User: My target is an addiction module antidote protein of the HigA family, from Verrucomicrobiae. The site spans its N-terminal tail and neighboring helices, and the binder is an antibody Fv.

Target: MNLKTNPAAGLIHDELEARGIAASRAAEGMHIPRSRLSDIFGGRKGVSVDTALRIERYLGISASLLMRLQADFDLSKATREKGAELKRTIKPLTV

Starting design: VH: QVQLQESGPGLVAPSQSLSITCTVSGFSLTGSAVNWVRQPPGKGLEWLGMIIANDKTYYNSALKSRLSISKDNSKSQVFLKMNSLHTDDTARYYCARRKYTFLRYWGQGTTLTVSS VL: DIVLTQSPASLSASVGETVTITCRASGNIDLNLAWYQQKQGKSPQLLVYYVSFLEDGVPSRFSGSGSGTQYSLKINSLQPEDFGSYYCQHAYKTPYTFGGGTKLEIK

Predicted starting complex, target first:
């Protein structure tokens, strides 16, 4: 399974767009640097626990939802990047 | 508290145009997106389009040339217009509020019959 | 456009049985999948979002799973109120298409 984009980032972006809220205004309201949102939307950064809590306060999106989506993305990316090496070097127990 | 209610003409002749109104309450159209979905009798759901807070619109690819979605924020109304009606456009038409990506609040729908 | 193919199109089951409905996407949807329940004569209701999250008030006998292009809705220990139609929908990119539906009938 291969996630091409971060679903947590997509959820935040689409919610801001649907509500007509500029990313710069949202960053100001959440008390985070403007570059943090642009980095999240651009795929350069994931959503941290701290950022998820600020988004929950500001937009009402469950931080738990955001963190579970982020974890799914991190696993997909790590499996894609490291999966072959891990399969080669780590053998399943009892086989 | 969040409510959506569709109203339309009920019966329309082929080749004419449809106009359905979605009246909303419990939320503001200046900060929300509304979707349109239809369901032909005995068949499945078909997504028609969406209008977001800043009036940007998105449409079903196959129907785009015949569809127009607009709104009046001050009246809390969203409008669906469809031209060049066919009998295949007979369906129940729903409006629904998008919240956190998916359609959480639905109207009860209004039936359109296209018949001569 | 991304096409969602549901199977089966219809299903008969008894109260107390466990059923699974599948939804296959023609392209990547990055977990942007929801399930809706529609009881006869009623509007659809959101049941599951982002594959596996239950909407508030949805009983725990419902569960969603899947990744990539293959997704499933499982209903454990069917109750009389579970009979109706089920639709998957993606919200990855417009158009936000629905699957063709699965009609779940009492046996």
């Amino acid at each position: 399974m291969n996630l091409k984009t971060n679903p947590a980032a997509g959820l935040i972006h689409d919610e801001l767009e649907a509500r007509g809220i500029a990313a710069s205004r949202a960053a100001e309201g959440m008390h985070i640097p403007r570059s943090r949102l642009s980095d999240i939307f651009g795929g350069r950064k994931g959503v941290s626990v701290d950022t998820a809590l600020r988004i929950e306060r500001y937009l009402g999106i469950s931080a738990s939802l955001l963190m579970r989506l982020q974890a799914d993305f991190d696993l997909s990316k790590a499996t894609r990047e490291k999966g072959a090496e891990l399969k080669r070097t780590i053998k399943p127990l009892t086989v | 508290q969040v409510q959506l209610q569709e109203s339309g003409p009920g019966l329309v002749a082929p080749s004419q145009s449809l106009s359905i109104t979605c009246t909303v309450s419990g939320f503001s159209l200046t900060g929300s997106a509304v979707n349109w979905v239809r369901q032909p009798p005995g068949k499945g759901l078909e997504w028609l389009g969406m209008i977001i807070a800043n009036d940007k619109t998105y449409y079903n690819s196959a129907l785009k040339s015949r569809l127009s979605i607009s709104k009046d924020n001050s009246k809390s109304q969203v409008f669906l217009k469809m031209n060049s009606l066919h009998t295949d456009d007979t369906a129940r038409y729903y409006c629904a509020r998008r919240k956190y990506t998916f359609l959480r609040y639905w109207g009860q729908g209004t039936t359109l019959t296209v018949s001569s | 456009d991304i096409v969602l193919t549901q199977s089966p199109a219809s299903l008969s089951a008894s109260v107390g049985e466990t059923v699974t409905i599948t939804c296959r996407a023609s392209g990547n949807i990055d977990l942007n999948l929801a399930w809706y329940q529609q009881k006869q004569g009623k509007s659809p209701q959101l049941l599951v979002y982002y594959v596996s999250f239950l909407e508030d008030g949805v009983p725990s006998r419902f569960s969603g799973s899947g990744s990539g292009t293959q997704y499933s809705l499982k209903i454990n220990s069917l109750q009389p109120e579970d009979f109706g139609s089920y639709y998957c929908q993606h919200a990855y990119k417009t158009p936000y298409t629905f699957g063709g539906g699965t009609k779940l009938e009492i046996k």

How do they meet?

Reply: The heavy chain (HC) meets the target's acidic stretch from D14 to A18, while the light chain (LC) covers the tail and a hydrophobic patch of L11, L65 and L69. Binder residues carry HC or LC, target residues have no prefix, and numbering is sequential along each chain. All structures and binding outcomes here are computed, not measured.

User: The first step is HC G31Y + LC Y50D + LC F53Y. HC G31 grazes A18 and R19, LC Y50 covers the leucine patch, and LC F53 rests on L65 and R68. Would this be expected to raise or lower binding?

Reply: Lower it, most likely, and by a lot. No reliable pose emerges. Putting a carboxylate against leucines is a plausible cost, but the mutations cannot be judged separately. The start remains the working design.

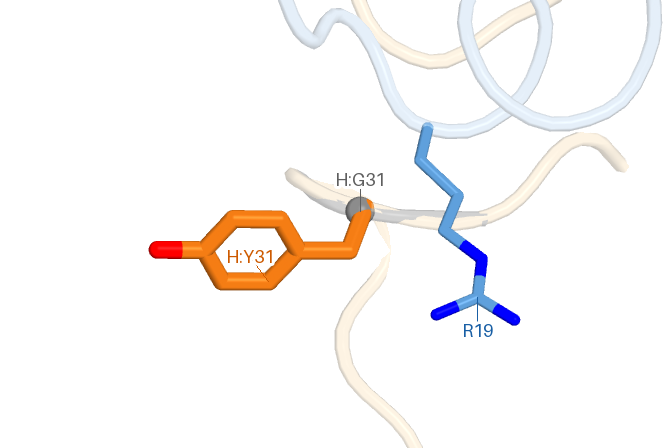
HC G31Y is overlaid on the earlier pose near R19, with the old residue gray, the new one orange and the target blue. Each close-up shows one of several predicted models, with close polar atoms joined by dashes; some don't hold up in repeat predictions, and the text doesn't count them.

User: Does HC G31L + HC Y100H + LC Y50R impair binding? HC Y100 lies against E15, G60 and I61, hydrogen-bonding to the G60 backbone and, through its own backbone, to E15.

Reply: Yes, predicted binding is severely impaired. In a shifted pose, HC L31 skims R19, HC H100 meets L11 and I61 but loses G60, and LC R50 leaves the leucines for P7. Uncovering that patch may contribute.

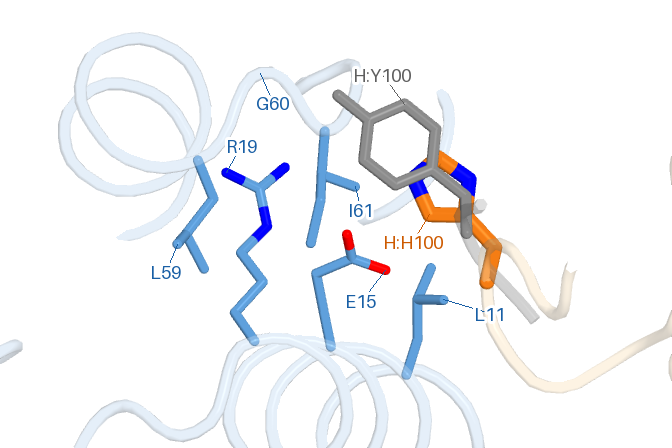
HC Y100H is shown with L11, E15, G60 and I61.

User: HC A53 touches R19 and shares a backbone hydrogen bond with A18, HC K56 brushes E17, and HC R98 forms a salt bridge with D14. Which way does binding move with HC A53D + HC K56Q + HC R98F?

Reply: Sharply downward in the prediction, with no trustworthy pose. Removing positive charges and adding a negative one probably suits this acidic helix poorly, and phenylalanine cannot replace the salt bridge.

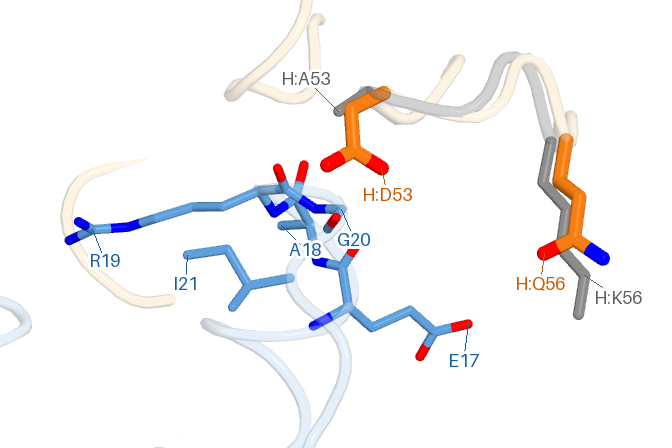
HC A53D + HC K56Q is overlaid on the earlier pose beside E17, A18 and R19.

User: Stronger or weaker for HC Y100W + HC T101L + LC Y50W? The tyrosines sit at G60 and I61 and on the leucine patch, respectively, while HC T101 just reaches L11 and E15.

Reply: Much weaker, as modelled. HC L101 settles against L11 and D14, but HC W100 retains only G60, LC W50 retains only L65, and LC D30 loses its bonds to the tail's backbone. The tryptophans may be too bulky to seat well.

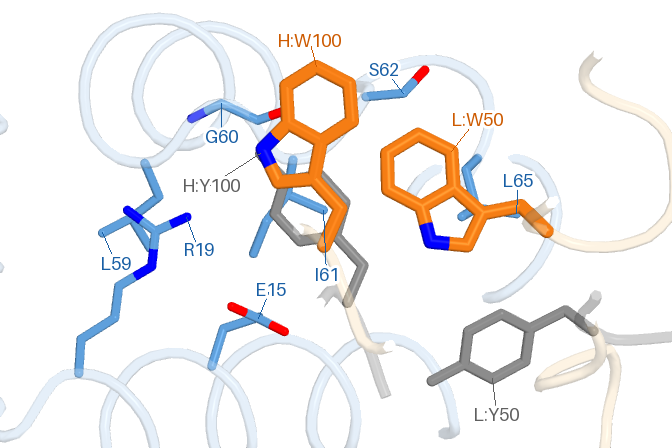
HC Y100W + LC Y50W appears with E15, G60, I61 and L65.

User: Would HC A53K + LC D30P + LC Y92M raise or lower binding? HC A53 bonds to A18, LC D30 touches L3 and hydrogen-bonds with K4 and T5, and LC Y92 grazes T5.

Reply: Lower it, the prediction says. The binder shifts, placing HC K53 at G20, LC P30 at T5, and LC M92 at N2 and K4. HC R98 ends up near the like-charged K4 and LC Y50 loses L65, either of which could outweigh the new contacts.

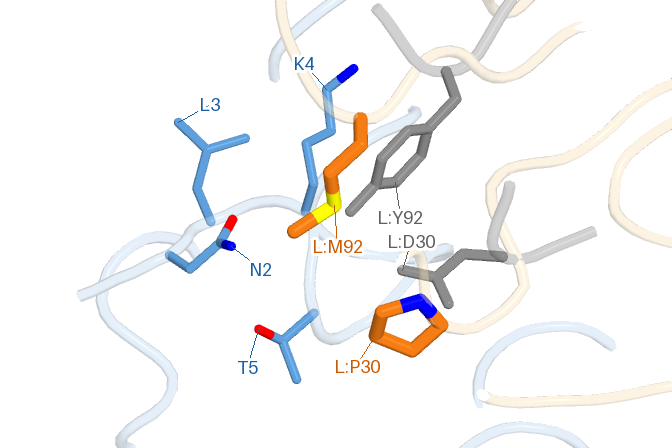
LC D30P + LC Y92M is shown along N2, L3, K4 and T5.

User: Does LC Y50R alone, replacing the ring on L11, L65 and L69, impair binding?

Reply: Yes, computed binding is impaired. The pose moves, and the arginine lies against P7 and hydrogen-bonds to the K4 backbone. This isolated mutation suggests that the leucines prefer an aromatic face to a charged group.

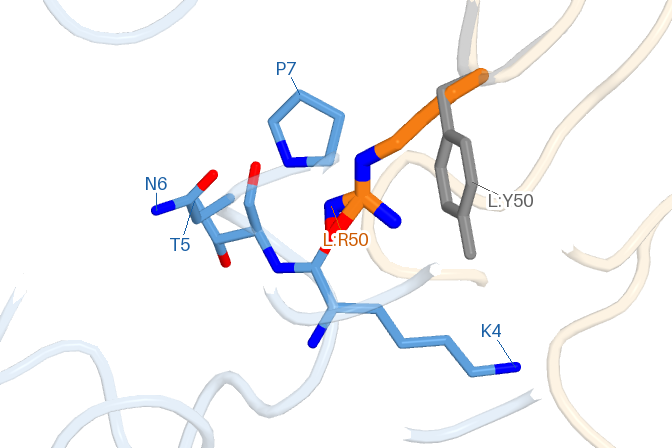
LC Y50R is shown near K4 and P7, with the old binder overlaid on the new pose.

User: HC A33 lightly touches A18, LC D30 holds the tail, and LC Y50 covers the leucines. In which direction does HC A33G + LC D30R + LC Y50I take binding?

Reply: Steeply downward, by prediction. Without a dependable pose, contacts cannot explain it. Arginine might be repelled by K4, and isoleucine might cover less of the patch than a ring does.

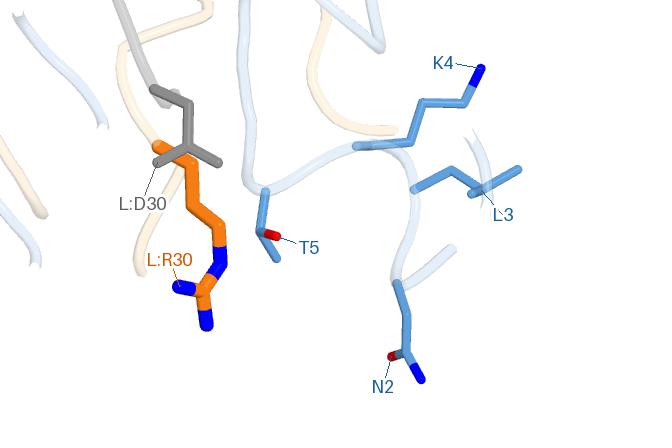
LC D30R appears beside L3, K4 and T5.

User: HC A33Y enlarges that alanine at the edge of A18. Stronger or weaker?

Reply: Weaker, as predicted. The tyrosine hydrogen-bonds to E17, but the binder shifts, HC I52 loses A18, and HC A53 loses A18 and R19. New salt bridges elsewhere do not make up for it. The ring probably pries the neighboring loop off the helix.

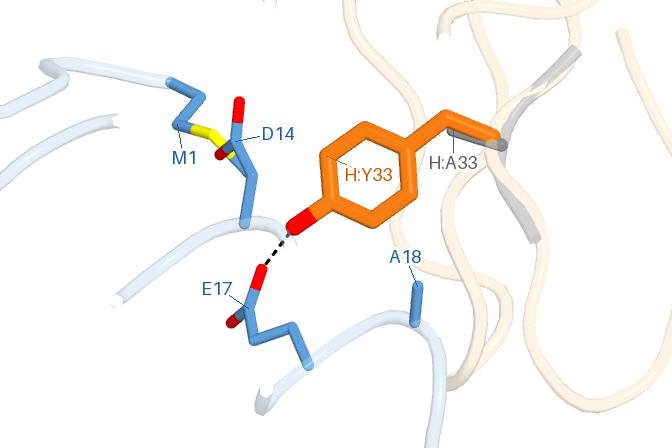
HC A33Y is shown near E17 and A18, with the old binder overlaid on the new pose.

User: HC Y100E replaces the ring lying against E15, G60 and I61. Relative to the working design, still the start, would it raise or lower binding?

Reply: It is expected to raise it. The glutamate keeps I61 and the backbone bond to E15, and trades G60 for a hydrogen bond to the S62 backbone. A carboxylate is a good acceptor for a backbone NH, which may explain why an acid fits despite E15 nearby. This becomes the working design.

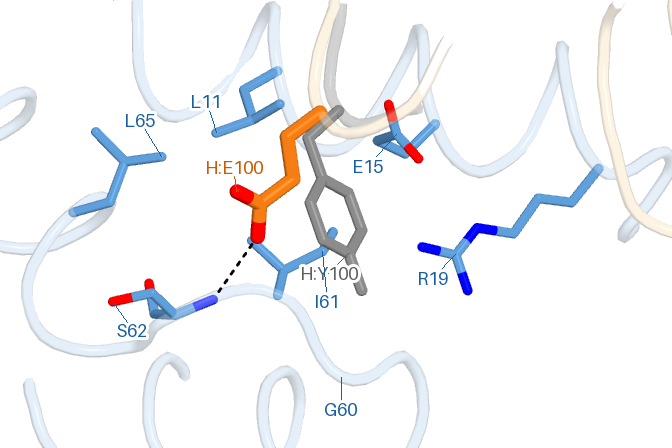
HC Y100E is shown with E15, G60, I61 and S62.

User: HC I52 rests against E17 and A18. Does HC I52L impair binding?

Reply: No, predicted binding is left intact. Leucine touches the same residues, so the branching seems to matter little. With no clear gain, the working design stays as it is.

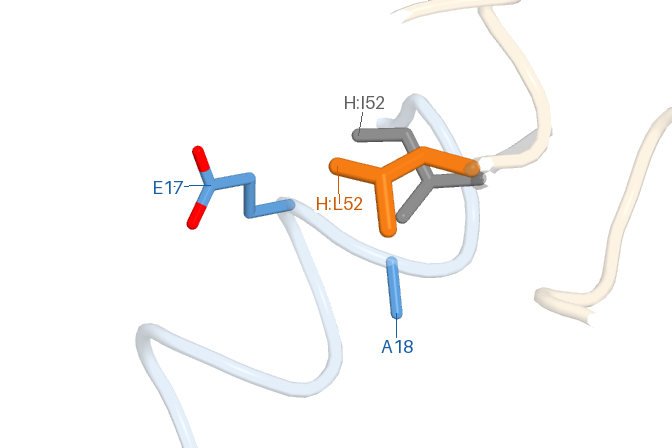
HC I52L appears beside E17 and A18.

User: HC T30 skims R19, HC A53 meets A18 and R19, and LC L31 lies against L3 and D72. Which way does binding go with HC T30L + HC A53K + LC L31M?

Reply: Far downward, as computed. HC L30 has no lasting contact, while HC K53 and LC M31 keep their predecessors' partners. The backbones of HC E100 and HC T101 lose their bonds to E15, but the contacts do not readily explain so large a drop.

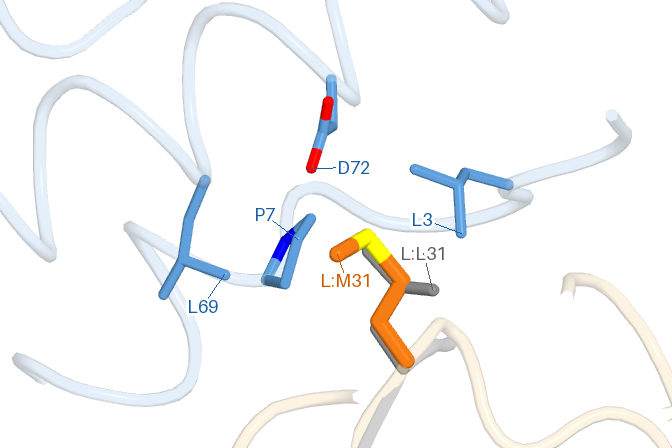
LC L31M is shown among L3, P7, L69 and D72.

User: HC G31 only brushes R19 in the working design. Is HC G31N stronger or weaker?

Reply: Neither; the predictions are about equal. Asparagine also just brushes R19, apparently too peripheral to matter. The working design is unchanged.

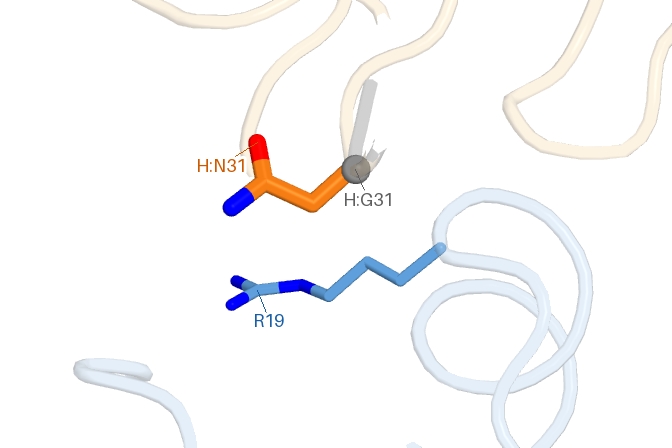
HC G31N appears next to R19.

User: Would HC G31N + HC I52L + LC T94R raise or lower binding? The HC positions sit by R19 and by E17 and A18, and LC T94 has no consistent target contact.

Reply: Raise it, according to the prediction. LC R94 forms a salt bridge with E17, while the HC replacements keep the same contacts. Each of those is neutral alone, so the arginine is the likely source of the gain, though it is not tested by itself. All three mutations join HC Y100E in the working design.

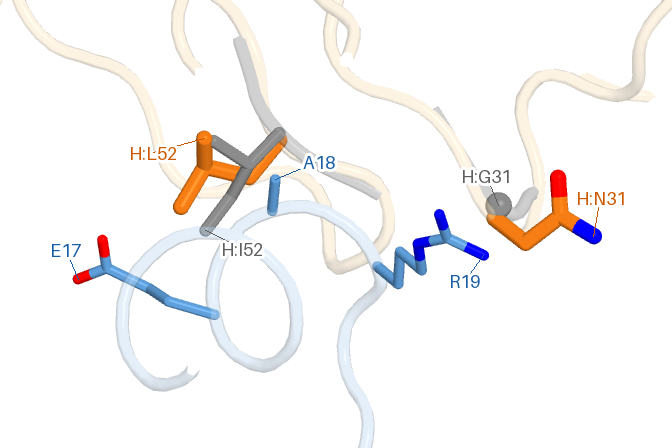
HC G31N + HC I52L is shown with E17, A18 and R19.

User: LC Y92 makes only glancing contact with T5. Does LC Y92D impair binding?

Reply: Yes, modelled binding is impaired. The aspartate finds no stable partner, although LC N28 gains a bond to the N2 backbone. The contacts explain little; perhaps the ring helps shape its own loop.

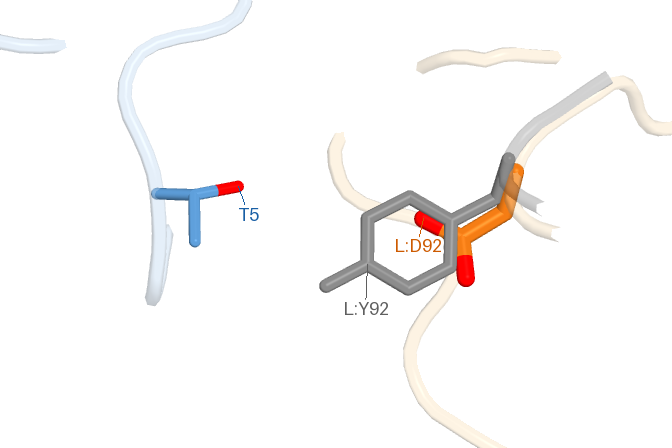
LC Y92D appears near T5.

User: HC L52 touches E17 and A18, HC Y58 now only grazes E17, and LC Y92 skims T5. What is the direction for HC L52P + HC Y58F + LC Y92N?

Reply: Downward: predicted binding deteriorates. HC P52 keeps A18 but loses E17, HC F58 still grazes E17, and LC N92 has no settled contact. Proline may distort its loop, or losing the LC Y92 ring may again be costly.

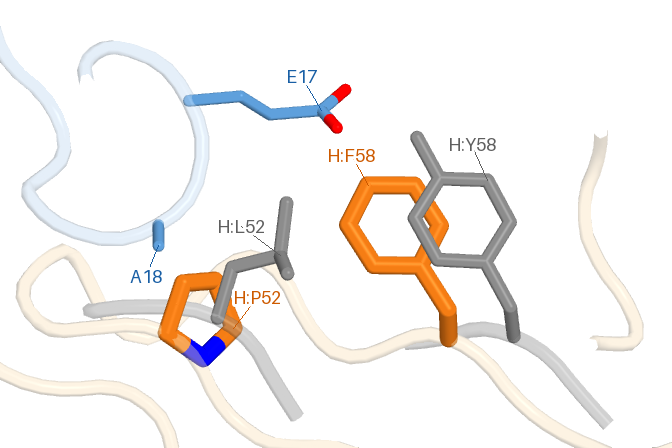
HC L52P + HC Y58F is shown beside E17 and A18.

User: LC D30 lies against L3 and K4, hydrogen-bonding to T5 and the backbones of K4 and T5. Stronger or weaker for LC D30G?

Reply: Neither; computed binding is about equal. Glycine only skims L3, while LC L31 picks up P7. Those hydrogen bonds may be worth little because water can satisfy the same groups. The mutation is not carried forward.

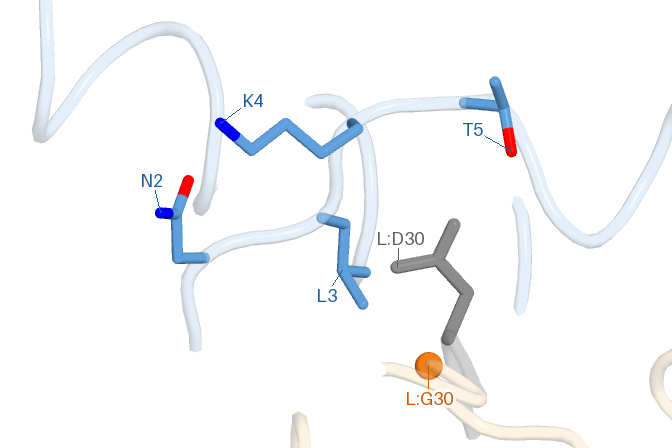
LC D30G appears with L3, K4 and T5.

User: Which design is best overall?

Reply: The one carrying HC G31N + HC I52L + HC Y100E + LC T94R. It is predicted to bind far better than the start, with a confidently modelled interface.

Final design: VH: QVQLQESGPGLVAPSQSLSITCTVSGFSLTNSAVNWVRQPPGKGLEWLGMILANDKTYYNSALKSRLSISKDNSKSQVFLKMNSLHTDDTARYYCARRKETFLRYWGQGTTLTVSS VL: DIVLTQSPASLSASVGETVTITCRASGNIDLNLAWYQQKQGKSPQLLVYYVSFLEDGVPSRFSGSGSGTQYSLKINSLQPEDFGSYYCQHAYKRPYTFGGGTKLEIK

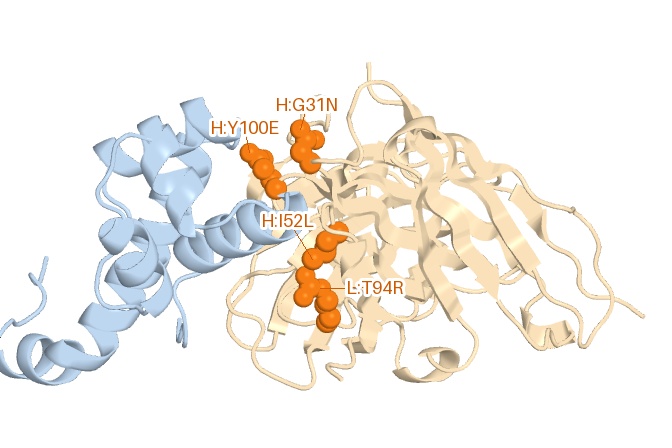
The whole final complex shows the target in pale blue, the binder in pale orange and the mutated side chains as orange spheres.

User: What does this target want from a binder?

Reply: The predictions favor positive charges facing the acidic helix, with HC R98 at D14 and LC R94 at E17. At HC position 100 they favor glutamate, which reaches the S62 backbone. Beside A18, they support isoleucine or leucine at HC position 52 and small residues at HC positions 33 and 53, though the latter changes only in combinations.

On the hydrophobic side, they favor keeping LC Y50 over L11, L65 and L69, flanked by aromatic LC Y49 and LC F53, with LC L31 against L3 and D72. The hydrogen bonds of LC D30 appear dispensable, whereas LC Y92 seems worth keeping despite its faint contact.

They argue against charge on the leucine patch and bulk at HC position 33. More tentatively, since the evidence comes from combined mutations, they also disfavor tryptophans at HC position 100 and LC position 50, and giving up the salt bridge to D14.